# Designing a nanobody against a YCII-related domain

This site on a YCII-related domain-containing protein posed a mixed chemical problem. A loop rich in acidic residues lay beside helices and strands bearing aromatic and aliphatic side chains. Covering nonpolar surface is generally favorable, but taking water from a carboxylate is costly unless another partner replaces it.

Target sequence: MTTDGKVAAQRYLISFDDGAMDSIPEEDLPSVGEAAHKVLRDAKAAGVWIFGCGVGRQQSTIVATDGTITAGPVQETKAVIGGFSIIEVSSREEAHIWAARFAAACRCAQEVREIMFDPES

Starting nanobody sequence: EVQLVESGGGLVQPGGSLRLSCAASGRIDSFDRLAWYRQAPGKGRELVAGITSGGYLTYADSVKGRFTISRDNAKNTLYLQMNSLRPEDTAVYYCAAAEIKGFFFSGGGIEVIFYWGQGTLVTVSS

Folding the sequences together gives this model.
Amino acid sequence: MTTDGKVAAQRYLISFDDGAMDSIPEEDLPSVGEAAHKVLRDAKAAGVWIFGCGVGRQQSTIVATDGTITAGPVQETKAVIGGFSIIEVSSREEAHIWAARFAAACRCAQEVREIMFDPES
Amino acid sequence: EVQLVESGGGLVQPGGSLRLSCAASGRIDSFDRLAWYRQAPGKGRELVAGITSGGYLTYADSVKGRFTISRDNAKNTLYLQMNSLRPEDTAVYYCAAAEIKGFFFSGGGIEVIFYWGQGTLVTVSS
């Protein structure tokens, strides 16, 4: 919720697509995980970490508005989220700084999007 | 238990072709990565070609343009088409499958579990 003239803390989604880490050699994956975990710990120590996780490679399901369930993803889907972080910072510039650290640690680009405020959340 | 069984090795003249097959006991599309490795006499095991579940392809520089990795999920089989074979391609070729456990932000980090076939010998000589 924006205040008059004050910079309010805002949440950002920092994500990468499924498959973004496919070029990383298998022998490097444990060290990539440790580097990413260090960025996570730094974000926690800085007080900006909300939540984050990898998303499993599983058959997704689509639940329609009438409750009907079908197999996903839809045919037109070109990318799905492979992993994400949610942080709370005071500016988009600060979010980009954290995203750059995650990008370096994960060895893949990170997409940054602002999360809309909802007072009932 | 995951079992991988290679076939298609043999003796071939330089410039010839071979197609290796790897049959899996489990679903091949359930692995995060599939690959062919080779080990020449007196050498370490090296990656020849790999394919990820998302379709990303990797080739060793020494085989690019000559070898093609592919998979057939319906037949549950991984392939390596080897063309323009050279004496230095002589090796035991191994099929490999990998499961990647954990992901960043898990407590255990990322672990890679490999499953290996017993190998098939390819000999390239006059």

Every verdict on binding came from a predicted score for the interface, and the structures too were computed, not measured. Numbering is sequential along each chain and follows no antibody scheme.

In the starting model, the binder's CDR1 and CDR2 met the target loop around D22, while CDR3 lay against target F16, M21, L29 and C53. Each variant was made from the reference, the best design up to that point, and its edits were kept only if it improved on that design.

## 1. T52P + F114Y

T52P + F114Y was computed to be unfavorable. Binder T52, in CDR2, had hydrogen-bonded to target D22, and F114, in CDR3, had rested against target E26. Proline lacks the donor hydroxyl, while tyrosine adds one to a packed ring. Either could have mattered, but the variant could not be placed reliably.

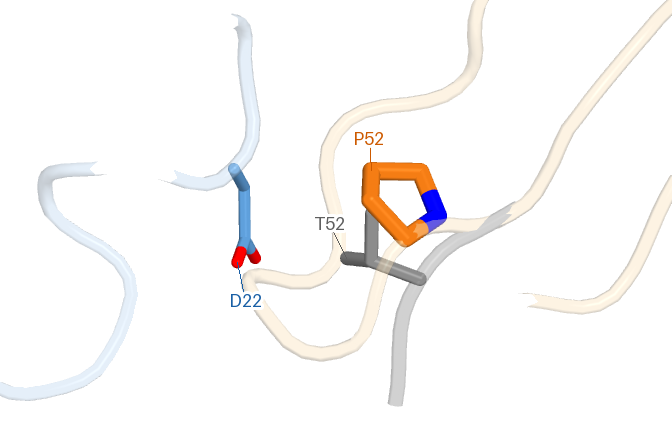
T52P overlaid on the reference pose near target D22, with the old side chain gray, the new one orange and target residues blue. The close-ups each come from a single predicted structure, whose polar contacts are dashed; only those that persist from model to model count as bonds in the text.

## 2. S106F + I110F

The CDR3 pair S106F + I110F left predicted affinity about the same. Binder position 106, previously without a steady partner, gained a backbone hydrogen bond to target H37 and contact with C53. Binder F110 kept target L29 and G33 and reached M21. However, binder F103 lost target F16 and M21, which may have offset the gains.

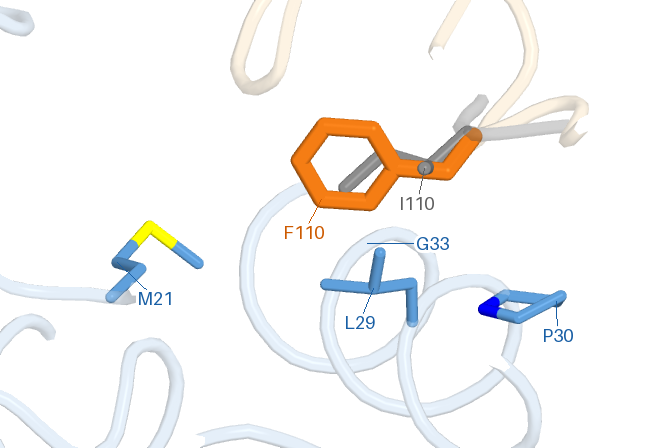
I110F beside target M21, L29, P30 and G33.

## 3. D32E + I110N

D32E + I110N underperformed in silico. Binder D32, in CDR1, had only grazed target R57, whereas I110 had covered target L29 and G33. An amide may suit that nonpolar patch poorly, though with paired edits and no dependable model the cause remained open.

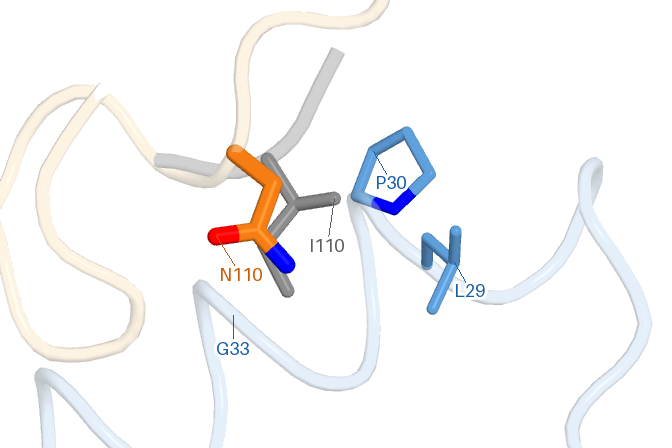
I110N with target L29, P30 and G33.

## 4. F103G + F114K

Predicted affinity was lower with F103G + F114K. Both edits removed CDR3 rings: F103 had touched target F16 and M21, and F114 target E26. Glycine offers no side chain for packing and loosens a loop. Lysine could in principle pair with glutamate, but no trustworthy arrangement emerged.

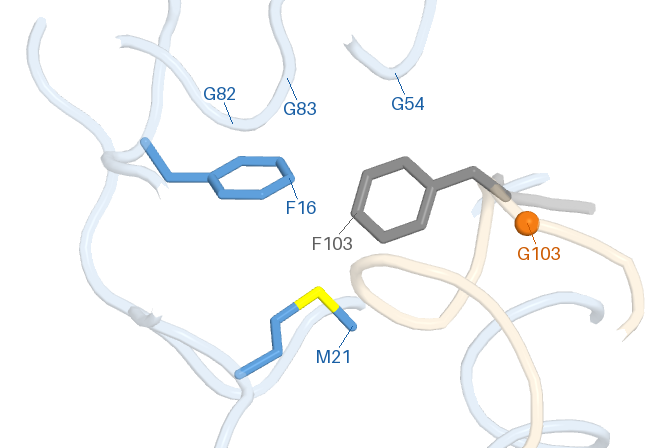
F103G overlaid on the reference pose, near target F16, M21 and G54.

## 5. G54N + T58R

G54N + T58R was far superior by the score and became the reference. In CDR2, binder G54 had merely brushed target D22 and R57, and T58 had no consistent contact. Now N54 hydrogen-bonded to target D18, while R58 lay against target P25 and formed a salt bridge with E26. A donor and a positive charge plausibly complemented the acidic loop, although their contributions could not be separated.

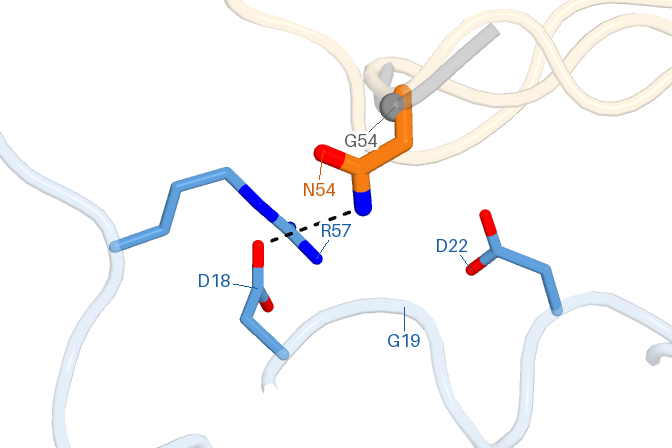
G54N among target D18, G19, D22 and R57.

## 6. I100Y + F104M

I100Y + F104M was computed to be strongly unfavorable. Binder position 100 touched target L29 both before and after. Further along CDR3, F104 had nestled among target F16, A36, C53 and C106; methionine kept only C53 and made a backbone hydrogen bond to H37. Binder F105 also lost target W49, though binder S53 gained packing with target R57. Losing the ring's broad nonpolar contact was a likely, unproven cause.

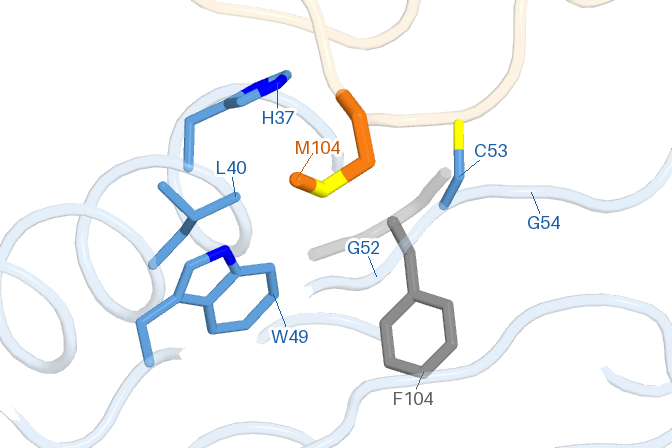
F104M, with the old binder overlaid on the new pose, near target H37, L40, W49 and C53.

## 7. Y56Q + I110S

With Y56Q + I110S, predicted affinity was much lower. Binder Y56, in CDR2, had lain across target D22 and S23, and I110 against target L29 and G33. Both replacements were smaller and more polar, so lost packing was a reasonable inference, but the model was too uncertain to confirm it.

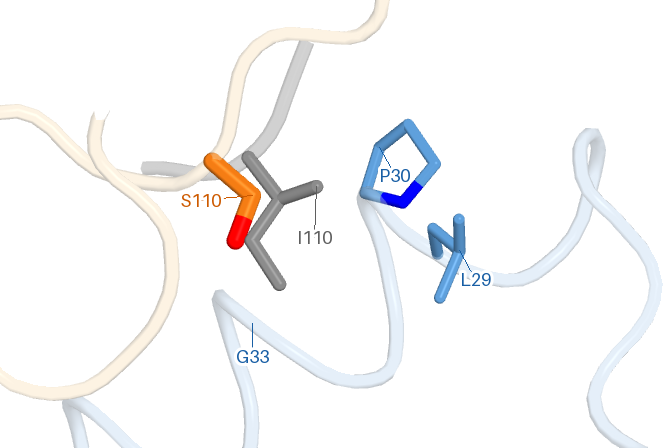
I110S next to target L29, P30 and G33.

## 8. R33L + Y56V

R33L + Y56V was far inferior by the score. Binder R33, in CDR1, had hydrogen-bonded to the backbone of target M21 and I24 and formed a salt bridge with E26. Leucine can do neither. Valine also removed the binder ring beside target D22 and S23, and without a credible pose the loss could not be divided between them.

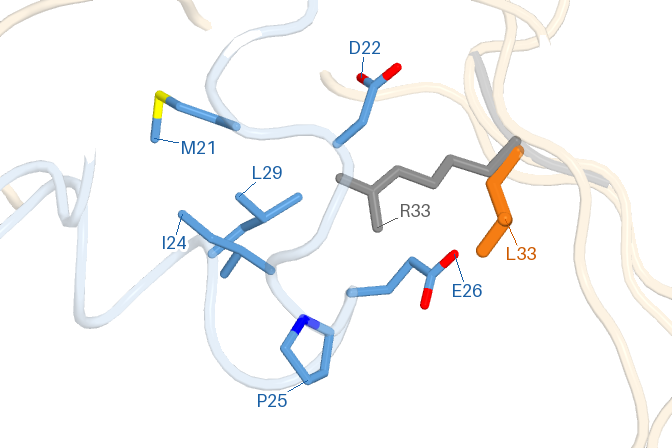
R33L overlaid on the reference pose, with target M21, D22, I24 and E26.

## 9. D32R + S53Y

In silico, D32R + S53Y underperformed. In the current reference, binder D32 formed a salt bridge with target R57, and binder S53 hydrogen-bonded to the same residue. The new R32 paired with target D18 but sat close to the like charge of R57, while Y53 only skimmed D18. The new salt bridge apparently did not repay the loss of R57's partners.

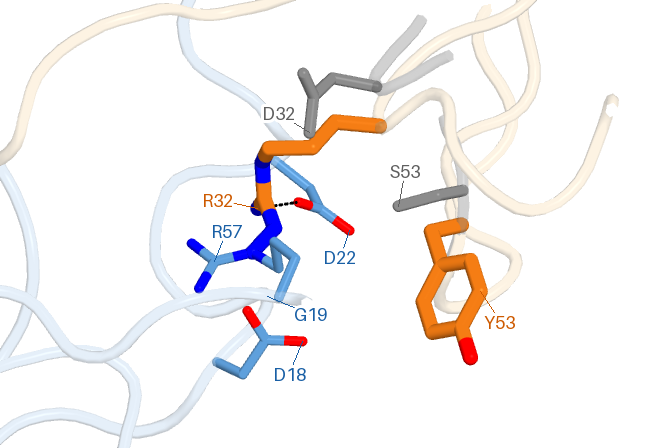
D32R + S53Y near target D18, G19, D22 and R57.

## 10. F114L

F114L alone made predicted affinity much lower. The binder's ring had rested on target E26, and with leucine the complex could not be modelled with confidence. Since leucine is also nonpolar, phenylalanine's particular size and flat shape probably mattered. That reading also fitted the losses in the variants carrying tyrosine or lysine here.

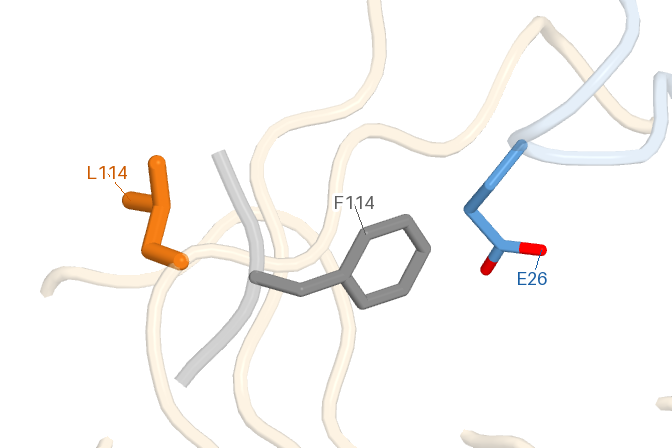
F114L overlaid on the reference pose beside target E26.

## 11. F105M + V112H

F105M + V112H was inferior by the score. Binder F105 had contacted target L40, W49, G52, C53 and F102, with a backbone hydrogen bond to H37, and binder V112 had touched target E26 and L29. Neither replacement held a steady contact. Binder F103 also lost target G54, and I110 lost target L29, suggesting a wider loosening of CDR3.

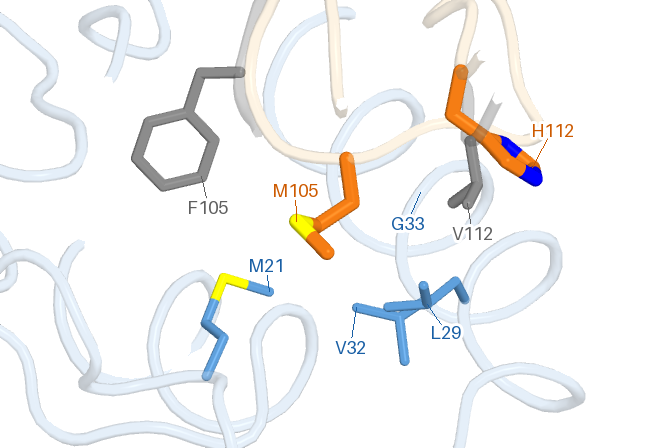
F105M + V112H, with the old binder overlaid on the new pose, near target M21, L29, V32 and G33.

## 12. A98I

A98I was computed to be favorable and was carried forward. At the base of CDR3, alanine had made no lasting contact, whereas isoleucine reached target E26. Glutamate has a hydrocarbon stem as well as a charged tip, and the larger side chain probably improved the packing around it.

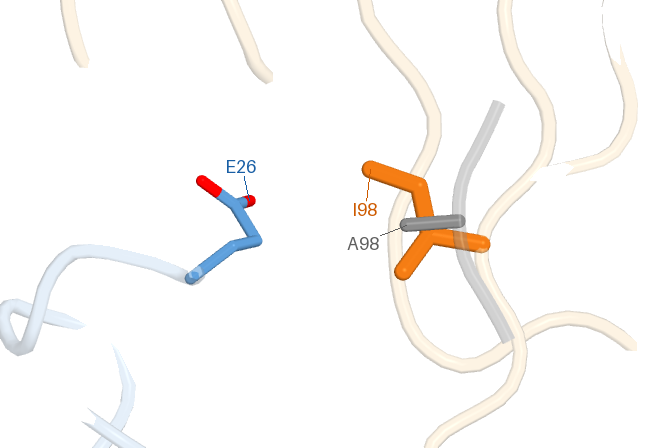
A98I beside target E26.

## 13. Y56D + I100L

Y56D + I100L underperformed by a wide margin in silico. Aspartate put a negative charge where binder Y56 had met target D22 and S23, making repulsion plausible. Leucine also changed the branching of a side chain that had touched target L29. No reliable structure was available to distinguish these effects.

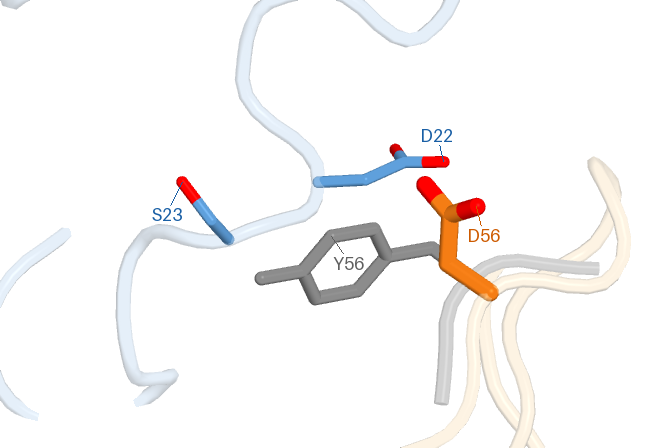
Y56D with target D22 and S23.

## 14. S106Q

S106Q was essentially neutral by the score. Binder S106 had made a backbone hydrogen bond to target H37, which glutamine only grazed. The contacts did not explain why losing that bond cost so little.

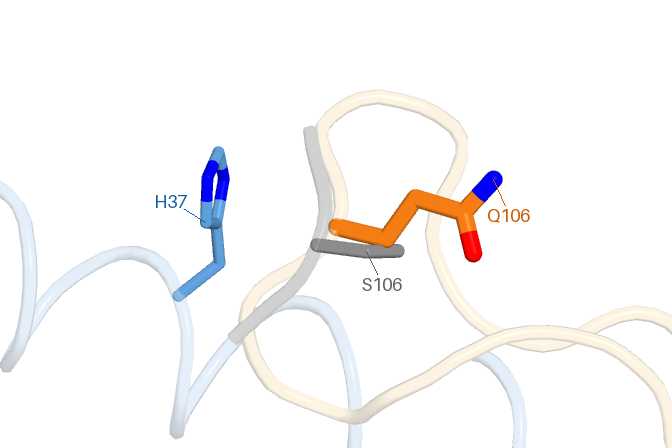
S106Q near target H37.

## 15. Y56R + F104Y

Y56R + F104Y gave lower predicted affinity. Binder R56 still touched target D22 but lost S23 and formed no salt bridge. Binder Y104 kept target F16 and the backbone hydrogen bond with H37, exchanging M21 for C106, while binder F103 gained target F16. A positive charge near the acidic loop was evidently no guarantee of a gain.

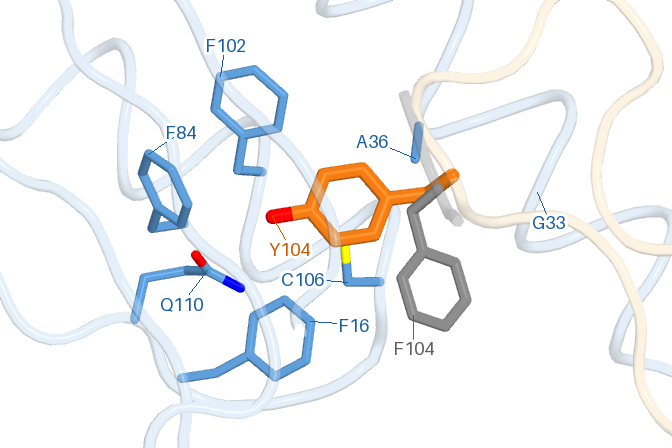
F104Y among target F16, A36, F84, F102 and C106.

## 16. Y56N + G107M

Predicted affinity was about unchanged by Y56N + G107M. Binder N56 lost target S23 but kept D22 and added a hydrogen bond to it, perhaps compensating for the missing ring. In CDR3, position 107 had only marginal contact with target H37, whether glycine or methionine.

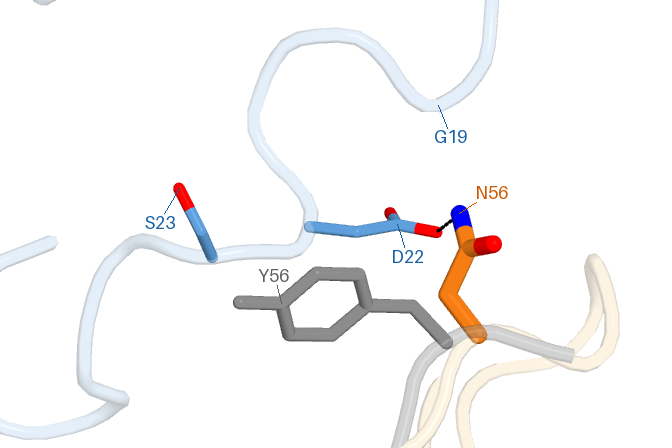
Y56N beside target G19, D22 and S23.

## 17. Y56N + F104Y

Y56N + F104Y roughly matched the reference in silico. Binder N56 again hydrogen-bonded to target D22. Binder Y104 kept target F16 and M21 and added L29, but lost the backbone bond with H37. This variant differed from variant 15 only at position 56, so alongside Y104 the predictions preferred asparagine to arginine.

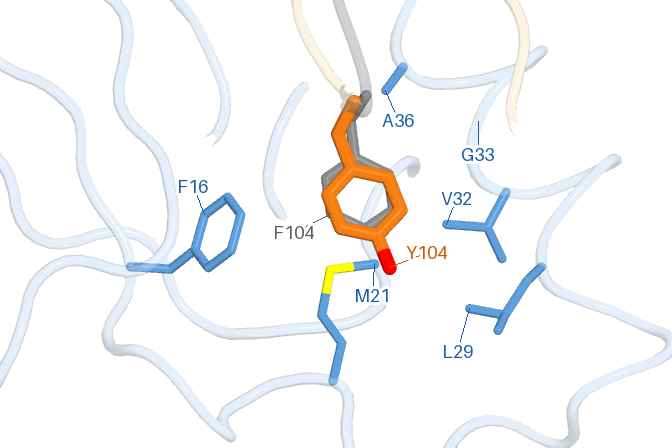
F104Y with target F16, M21, L29 and A36.

## 18. T52S + I110T

T52S + I110T had higher predicted affinity, and both edits were kept. Binder S52 preserved the hydrogen bond to target D22, and T110 held target L29 while trading G33 for P30. Elsewhere, the binder's framework Y37 gained a hydrogen bond to target E26, R58 reached target S23, and F103 replaced F104 against target M21. The smaller side chains may have let the interface settle differently, though neither edit was tested alone.

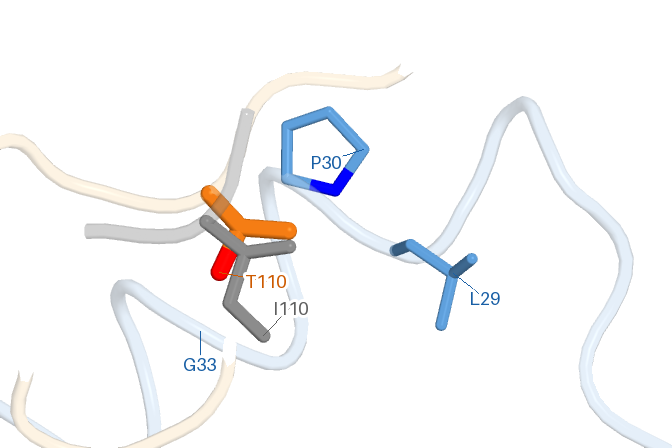
I110T against target L29, P30 and G33.

## The final design

Variant 18 was the best overall, carrying T52S + G54N + T58R + A98I + I110T. It was far superior to the start by the score, and its interface was predicted with moderate confidence.

Final sequence: EVQLVESGGGLVQPGGSLRLSCAASGRIDSFDRLAWYRQAPGKGRELVAGISSNGYLRYADSVKGRFTISRDNAKNTLYLQMNSLRPEDTAVYYCAAIEIKGFFFSGGGTEVIFYWGQGTLVTVSS

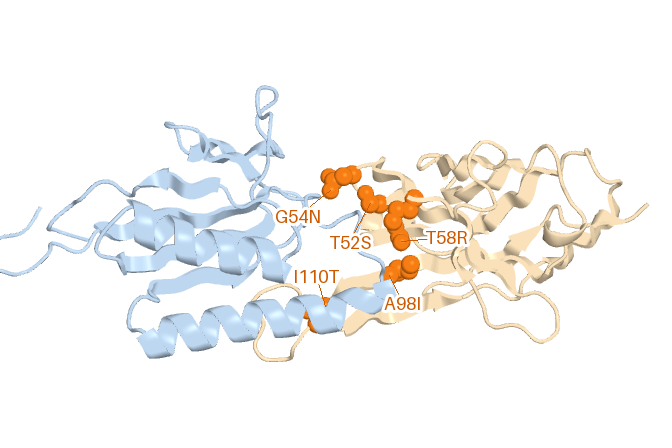
The final complex, with the target pale blue, the binder pale orange and side chains that differ from the start as orange spheres.

## What this target wants from a binder

At the acidic loop, the predictions favored well-placed donors and positive charges: binder R33 and R58 for target E26, and binder S52 and N54 for target D22 and D18. Target E26 also took nonpolar cover from binder I98 and F114, each supported by a single-edit variant. Target R57 was best matched by binder D32 and S53, an acid and a small hydroxyl. Binder position 56 accepted tyrosine or asparagine.

Over the helices and strands, the models favored aromatic CDR3 residues at 103 to 105, with binder I100, T110 and V112 around target L29. Threonine, isoleucine and phenylalanine at binder position 110 all preserved that contact, whereas variants with asparagine or serine there fared worse. Binder positions 106 and 107 tolerated the larger residues tried.

The predictions argued against replacing binder F114. Less directly, since the edits came in pairs, they also disfavored removing R33 or the rings at 103 to 105, placing proline at 52 or a charge at 56, and setting a positive side chain beside target R57.